Engineer: The target is an NADPH-dependent FMN reductase-like domain-containing protein from Cytophagales: MNIAIISASIREGRETHKVSEELCRRLRKQENINPSLIDLKEYALPLFEALYSEENASEATSKLRRYLHEADAMIFVSPEYNGSYTAALKNMTDGFSKAHFSGKPIGVVSVSSGSLGGMRAAQLMQQLVLALRGYPIPQMLLVPDVDQKFSDEGELLDQAFGKNIALFLEQFLWFTEAITAKKQQEKELIS

The starting design is a 65-residue minibinder: DDDAEIREMIRVLLGVLRWLQQNGQANSPQFQFMKQYAMKLARELGVEYDDDGDDDAFLAFLAKF

Computed backbone of the complex, before any changes:
């Protein structure tokens, strides 16, 4: 099972990417799970004007398109900026056709230095998943006080919060497997 | 197109909801979330469902799509 983890912060000194790396490390330990960590800072996607063409795509855009196409499920990881998810996440989801996201289970993770853990960004990401015709995962992960949860090297310092991460991944994997199994069943009945 | 995609999603969700019910999970937060999502998709097709708490009636309603 291929899972694309979209790390959607591109600024210097970002804490969000540490959360993305922790999710990726935990998923790598799962049998038959192949996570891909997609750091939008590294892709330098042009600001959306039209769908990214395959004919004149940069190497970075072509690589990202392949990751999105091959993903069975996705996780969006975004800080909360001005009550919403990042411009980088919106730009990516606008630049690739809806077919890259449609019919896929998509979990949402919000990150904040504040005590509410980016709740508004999480709720808006769930609405984005619906608009992309993905299957939203019922359990969201909110990461409050992120500057206190991870070391400079990206190690999780708040061991009690590790239980919240584990619950999110458990629910994400369960619903991803259930949805994927039913989709496969529907395809077999049609073919 | 959009309508056909929404109907397929409702059918997939029906399968997940039936599995949850058959395994004693009908009162779980997960069942309720997926039920609300399926109802939102039905509204996008112009169909309202008046939920009275009868999950068998709800699953039968979804089966019409």
């Amino acid at each position: 099972m291929n899972i694309a983890i979209i790390s959607a912060s591109i600024r210097e000194g970002r804490e969000t990417h540490k959360v993305s790396e922790e999710l990726c490390r935990r998923l790598r330990k799962q049998e038959n799970i192949n996570p891909s960590l997609i750091d939008l800072k590294e892709y330098a996607l042009p600001l959306f004007e039209a769908l990214y063409s395959e004919e004149n795509a940069s190497e970075a855009t072509s690589k990202l398109r392949r990751y999105l196409h091959e993903a069975d499920a996705m996780i969006f990881v975004s800080p909360e900026y001005n009550g919403s998810y990042t411009a980088a996440l919106k730009n990516m989801t606008d630049g690739f056709s809806k077919a890259h996201f449609s019919g896929k289970p998509i979990g949402v993770v919000s990150v904040s230095s504040g005590s509410l853990g980016g709740m508004r960004a999480a709720q808006l990401m769930q609405q984005l998943v619906l608009a992309l015709r993905g299957y939203p995962i019922p359990q969201m992960l909110l990461v409050p006080d992120v500057d206190q949860k991870f070391s400079d090297e990206g190690e999780l310092l708040d061991q009690a919060f590790g239980k919240n991460i584990a619950l999110f991944l458990e629910q994400f994997l369960w619903f991803t497997e259930a949805i994927t199994a039913k989709k496969q069943q529907e395809k077999e009945l049609i073919s | 197109d959009d309508d056909a995609e929404i109907r397929e999603m409702i059918r997939v969700l029906l399968g997940v909801l039936r599995w949850l019910q058959q395994n004693g999970q009908a009162n779980s937060p997960q069942f309720q979330f997926m039920k609300q999502y399926a109802m939102k998709l039905a509204r996008e097709l112009g169909v309202e469902y008046d939920d009275d708490g009868d999950d068998d009636a709800f699953l039968a309603f979804l089966a019409k799509f």

Where does it sit?

Analyst: Two binder helices cover the target's Arg133–Pro138 loop and neighboring helices, including the Trp174–Glu186 stretch. Residues numbered above 65 are the target's; the others we discuss are the binder's. All structures and binding changes here are computed predictions, not observations.

Engineer: True or false: I6N+E44P would favor binding.

Analyst: False; predicted binding worsens. Asn6 hydrogen-bonds to Arg133 where Ile6 packed, while Pro44 gives up a salt bridge to it. Met9 and Lys40 also lose packing, and proline may distort the second helix.

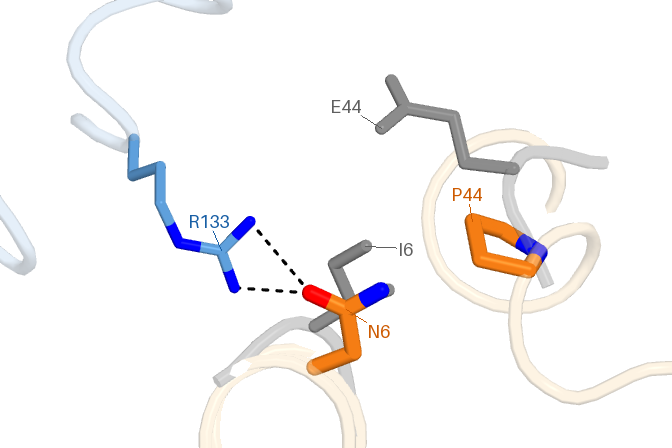
I6N+E44P beside Arg133, with old side chains gray, new ones orange and target residues blue. These views use one predicted model apiece and draw its polar contacts as dashes; the text follows the consensus of the predictions, so the two can differ.

Engineer: With V12I+P29E+R43A, would the binder hold on more firmly?

Analyst: No, less firmly, as modelled. The larger Ile12 adds Ile179 and Glu186 contacts, but Val16 loses Ile179 and Gln30 loses Phe175, suggesting crowding. Positions 29 and 43 make no lasting contact either way.

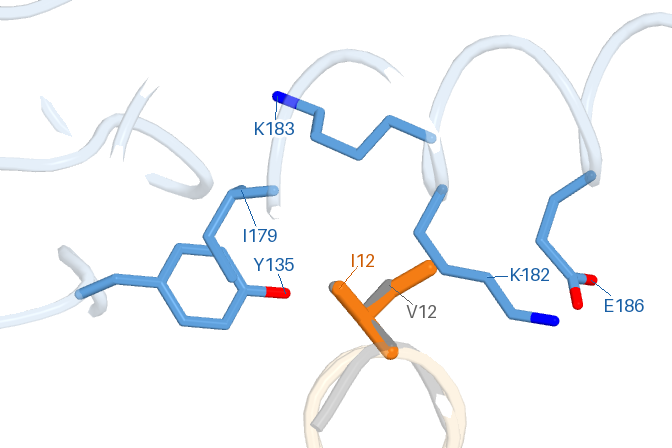
V12I among Tyr135, Ile179, Lys182, Lys183 and Glu186.

Engineer: Is the binder improved by V12F+V16E?

Analyst: It appears not; predicted binding is far worse, with no reliable placement. Val12 normally nestles against Tyr135, Lys182 and Lys183, and Val16 against Ala178 and Ile179. Bulk and charge, respectively, probably suit these spots poorly.

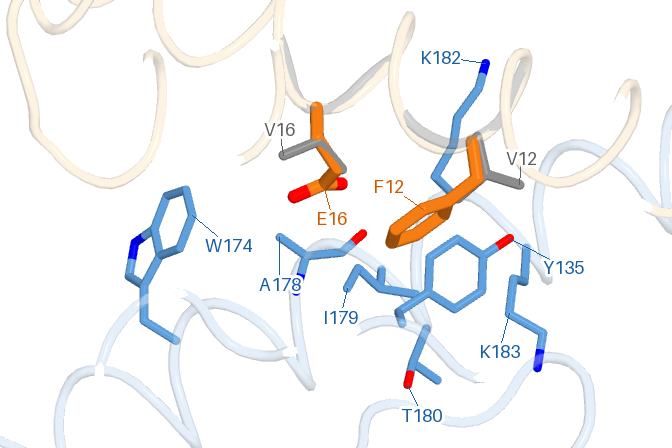
V12F+V16E overlaid on the earlier pose, near Tyr135, Ala178 and Ile179.

Engineer: True or false: I6K+R11L would favor binding.

Analyst: False; expected binding falls sharply, and the pose is uncertain. Lys6 could repel Arg133, which Ile6 lay against, and leucine cannot keep Arg11's salt bridge to Glu186.

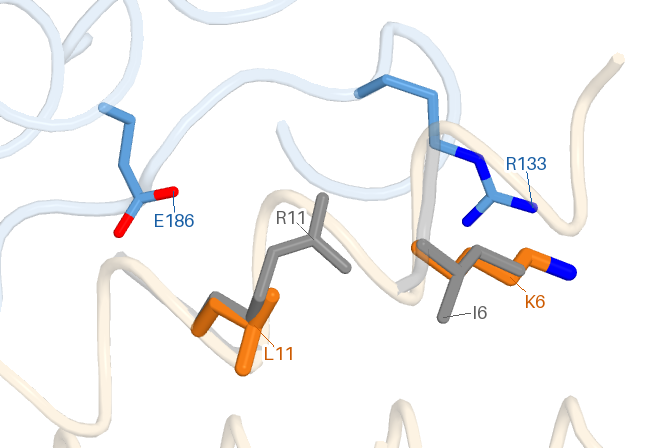
I6K+R11L overlaid on the earlier pose, beside Arg133 and Glu186.

Engineer: Would L20A+A38F give a firmer hold?

Analyst: No, a far weaker predicted one, without a dependable pose. Alanine probably cannot reach Trp174 as Leu20 does. Ala38 has no stable target contact, so phenylalanine there might disturb the binder's own packing.

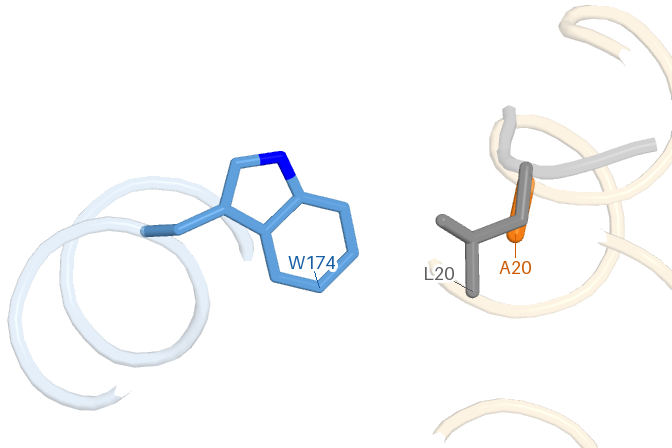
L20A beside Trp174.

Engineer: Does E8R+V12I improve the binder?

Analyst: It appears not; computed binding worsens. Arg8 loses Glu8's faint touch on Tyr135. Ile12 again gains contacts while others go: Gln30 leaves Phe175, and Met34 leaves Pro138. Local gains may cost fit elsewhere.

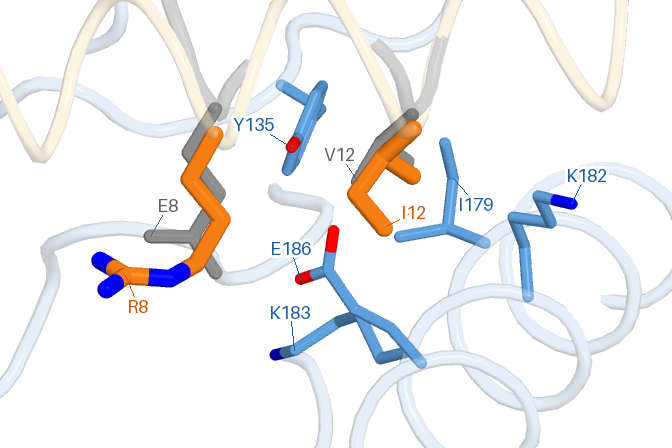
E8R+V12I near Tyr135, Ile179 and Glu186.

Engineer: True or false: E8Q+V12F would favor binding.

Analyst: False; the prediction is far worse, with no trustworthy arrangement. Glu8 only grazes Tyr135, and both Phe12 variants fare badly, so the ring probably overfills Val12's space, though no round isolates it.

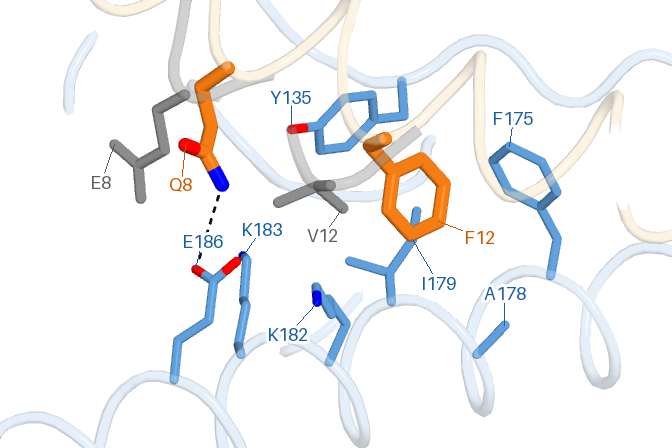
E8Q+V12F near Tyr135, Ile179 and Lys182.

Engineer: With R11K+V12E+K40M, would the binder grip more firmly?

Analyst: No, far less firmly in the prediction, and its position is unresolved. Glu12 puts charge where valine packed, plausibly the main cost. Arg11's pairing with Glu186 and Lys40's contact with Leu130 may also suffer.

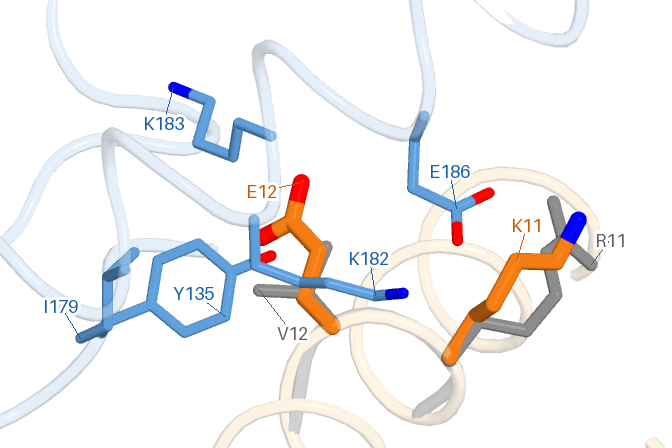
R11K+V12E overlaid on the earlier pose, near Tyr135, Lys182 and Glu186.

Engineer: Is the binder improved by E5L+L13P+L20N?

Analyst: It appears not; modelled binding drops steeply, leaving no clear pose. Leucine cannot make Glu5's hydrogen bond to Ser102, proline may break the helix where Leu13 meets Tyr135, and polar asparagine replaces Leu20 against Trp174.

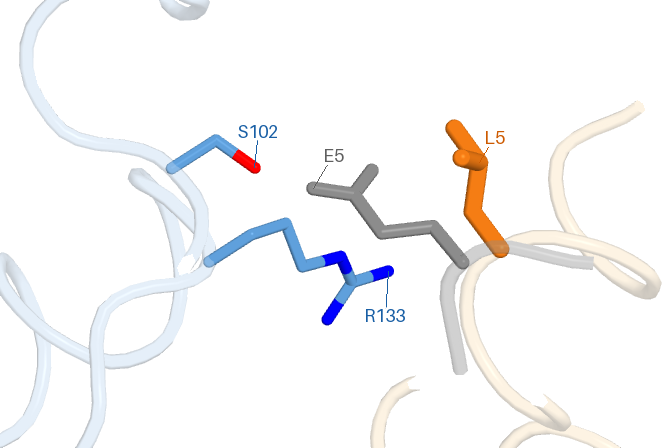
E5L overlaid on the earlier pose, beside Ser102 and Arg133.

Engineer: True or false: E8D+M34L would favor binding.

Analyst: False; predicted binding declines, so the start remains the best design so far. Position 8 still brushes Tyr135. Leu34 keeps Phe175 but misses Pro138, perhaps lacking methionine's reach, and Gln30 loses Phe175.

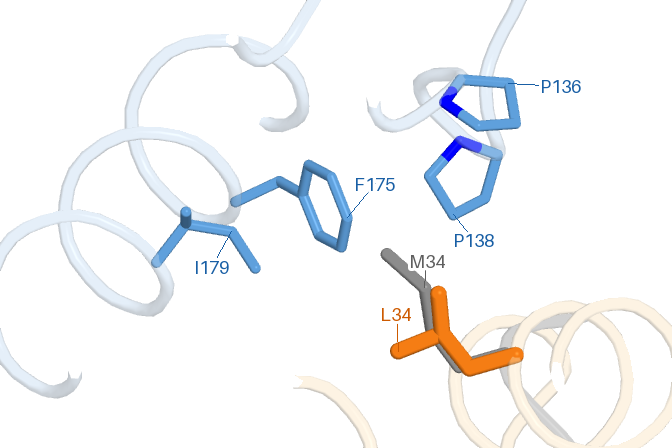
M34L near Pro138 and Phe175.

Engineer: Would E5D+Y37W+E44Y give a firmer hold?

Analyst: Yes, as modelled, and all three carry forward. Trp37 gives up tyrosine's Tyr135 contact and hydrogen bond to the Gly134 backbone, but keeps Leu130 and Pro136 and reaches Gln126. Asp5 only skims Ser102, and Tyr44 lies against Arg133 without a salt bridge.

Elsewhere, Asp2 pairs with Lys98, Phe33 meets Gln126, and Leu41 meets Leu130. Broader packing may outweigh the lost polar bonds.

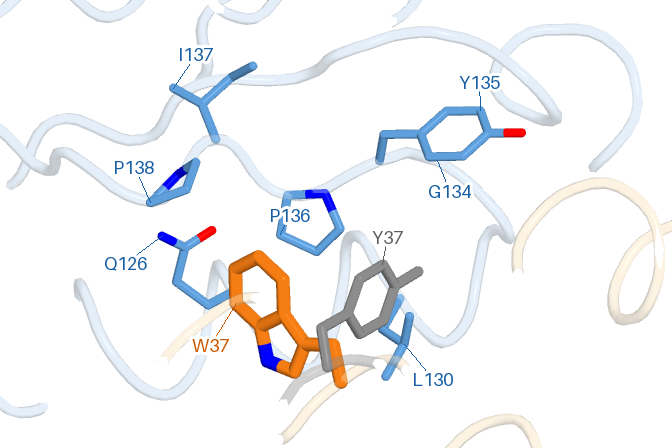
Y37W among Gln126, Leu130, Gly134 and Pro136.

Engineer: Is that design improved by L20M+Y44E?

Analyst: It appears so; predicted binding improves, making this the best design so far. Glu44 restores the Arg133 salt bridge, while Met20 keeps Phe175 but releases Trp174. Gln30 gains a hydrogen bond to Gln139 and Trp37 reaches Pro138, though Phe33 leaves Gln126. Charge pairing, methionine's flexibility or both could be responsible.

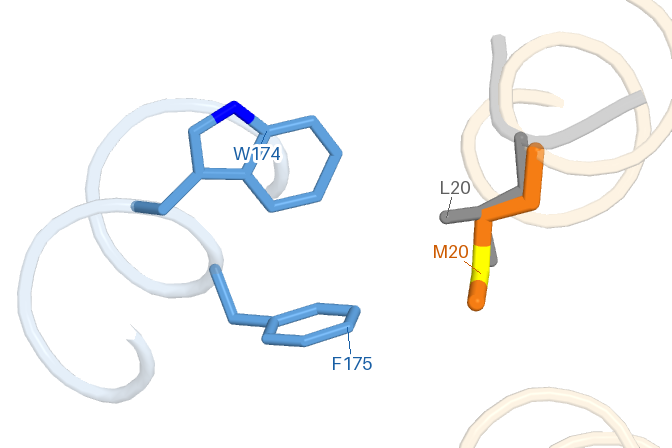
L20M beside Trp174 and Phe175.

Engineer: True or false: relative to the best design so far, D5E+P29E+W37Y would favor binding.

Analyst: False; computed binding worsens. The Ser102 and Gly134 hydrogen bonds return, and Glu29 finds no steady partner. However, position 37 loses Gln126, Ile137 and Pro138, Leu41 loses Leu130, and Asp2 loses Arg133. Tryptophan's broad ring seems more useful than those hydrogen bonds.

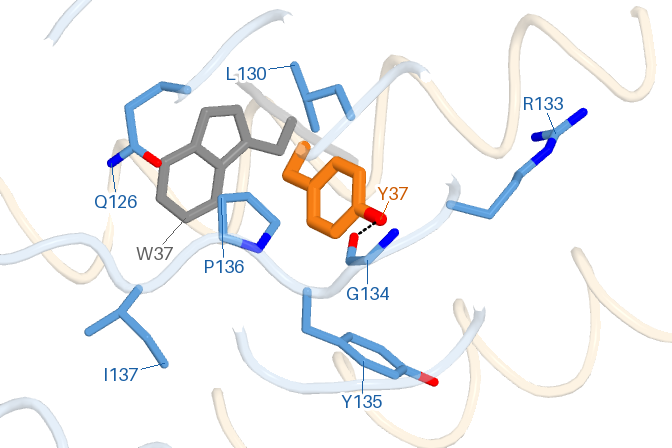
W37Y among Gln126, Leu130, Gly134 and Pro136.

Engineer: With P29E+M34Q, would the binder hold on more firmly?

Analyst: No, the expected hold is far weaker, with no convincing placement. Pro29 has no regular target partner, so the likelier cause is a polar amide replacing Met34 against nonpolar Pro138 and Phe175.

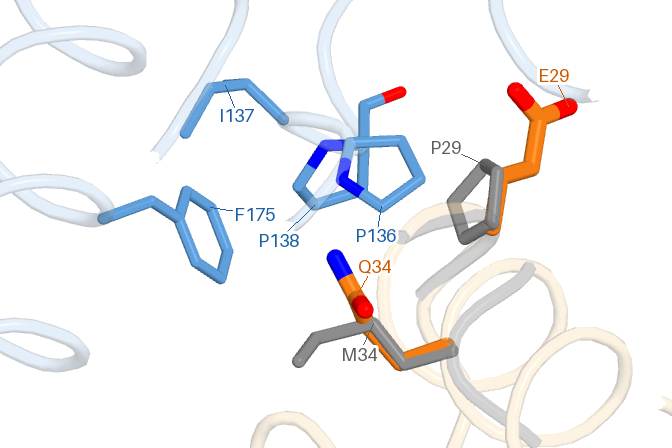
P29E+M34Q overlaid on the earlier pose, near Pro138 and Phe175.

Engineer: Does D2E+Q30E+K40R improve the binder?

Analyst: It appears not; predicted binding is far worse. Glu2 preserves the Arg133 salt bridge. Glu30 keeps Pro138 but loses Phe175 and the Gln139 hydrogen bond, Arg40 only grazes Leu130 and Gln127, and Val16 loses Phe175. Charge beside that aromatic ring may be costly.

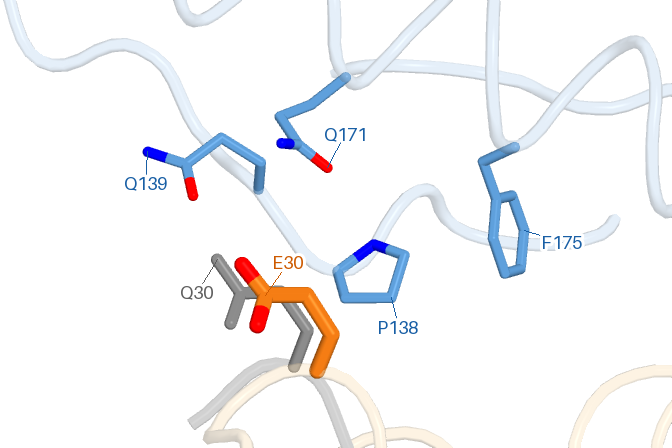
Q30E among Pro138, Gln139, Gln171 and Phe175.

Engineer: True or false: D5Q+R11L+G15E would favor binding.

Analyst: False; modelled binding is much worse. Gln5 hydrogen-bonds to Ser102 and meets Arg133, and Glu15 rests on Lys182, which glycine scarcely reached. But Leu11 forfeits the Glu186 salt bridge, a loss that may outweigh those gains.

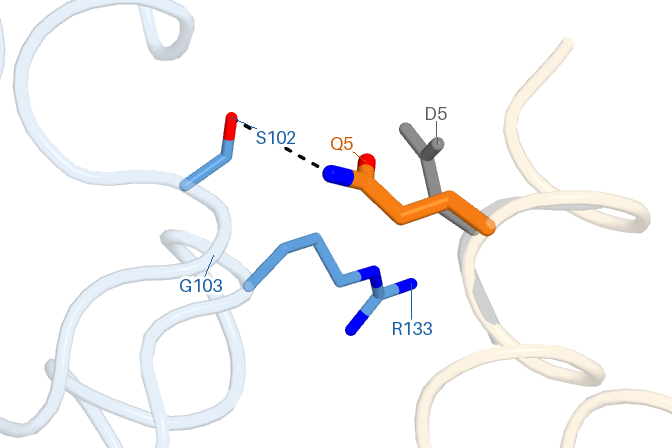
D5Q beside Ser102, Gly103 and Arg133.

Engineer: Which design is best overall?

Analyst: The one carrying E5D+L20M+Y37W, predicted to bind far better than the start, with a confidently modelled interface: DDDADIREMIRVLLGVLRWMQQNGQANSPQFQFMKQWAMKLARELGVEYDDDGDDDAFLAFLAKF

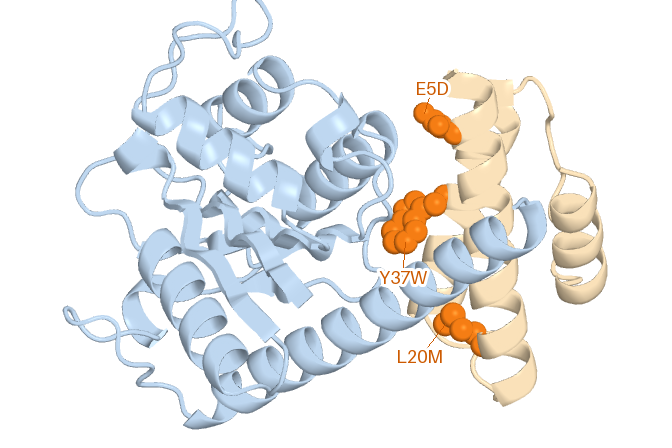
The final complex, with the target pale blue, the binder pale orange and the E5D+L20M+Y37W side chains as orange spheres.

Engineer: What does this target want from a binder?

Analyst: Replacements come in groups, so individual preferences are inferred. On the first helix, the predictions favor small nonpolar Val12 and Val16 around Ile179, aromatic Trp19 on Trp174 and hydrophobic Met20 on Phe175. On the second, they favor neutral Gln30 and flexible Met34 against Pro138 and Phe175, with broad Trp37 spanning Leu130 and the loop.

They also favor Arg11 opposite Glu186, and acidic Asp2 and Glu44 around Arg133, supported by nonpolar Ile6 and Met9. They disfavor variants that enlarge position 12, put charge at 12, 16 or 30, make 6, 20 or 34 polar, remove Arg11, or put proline at helical contact positions.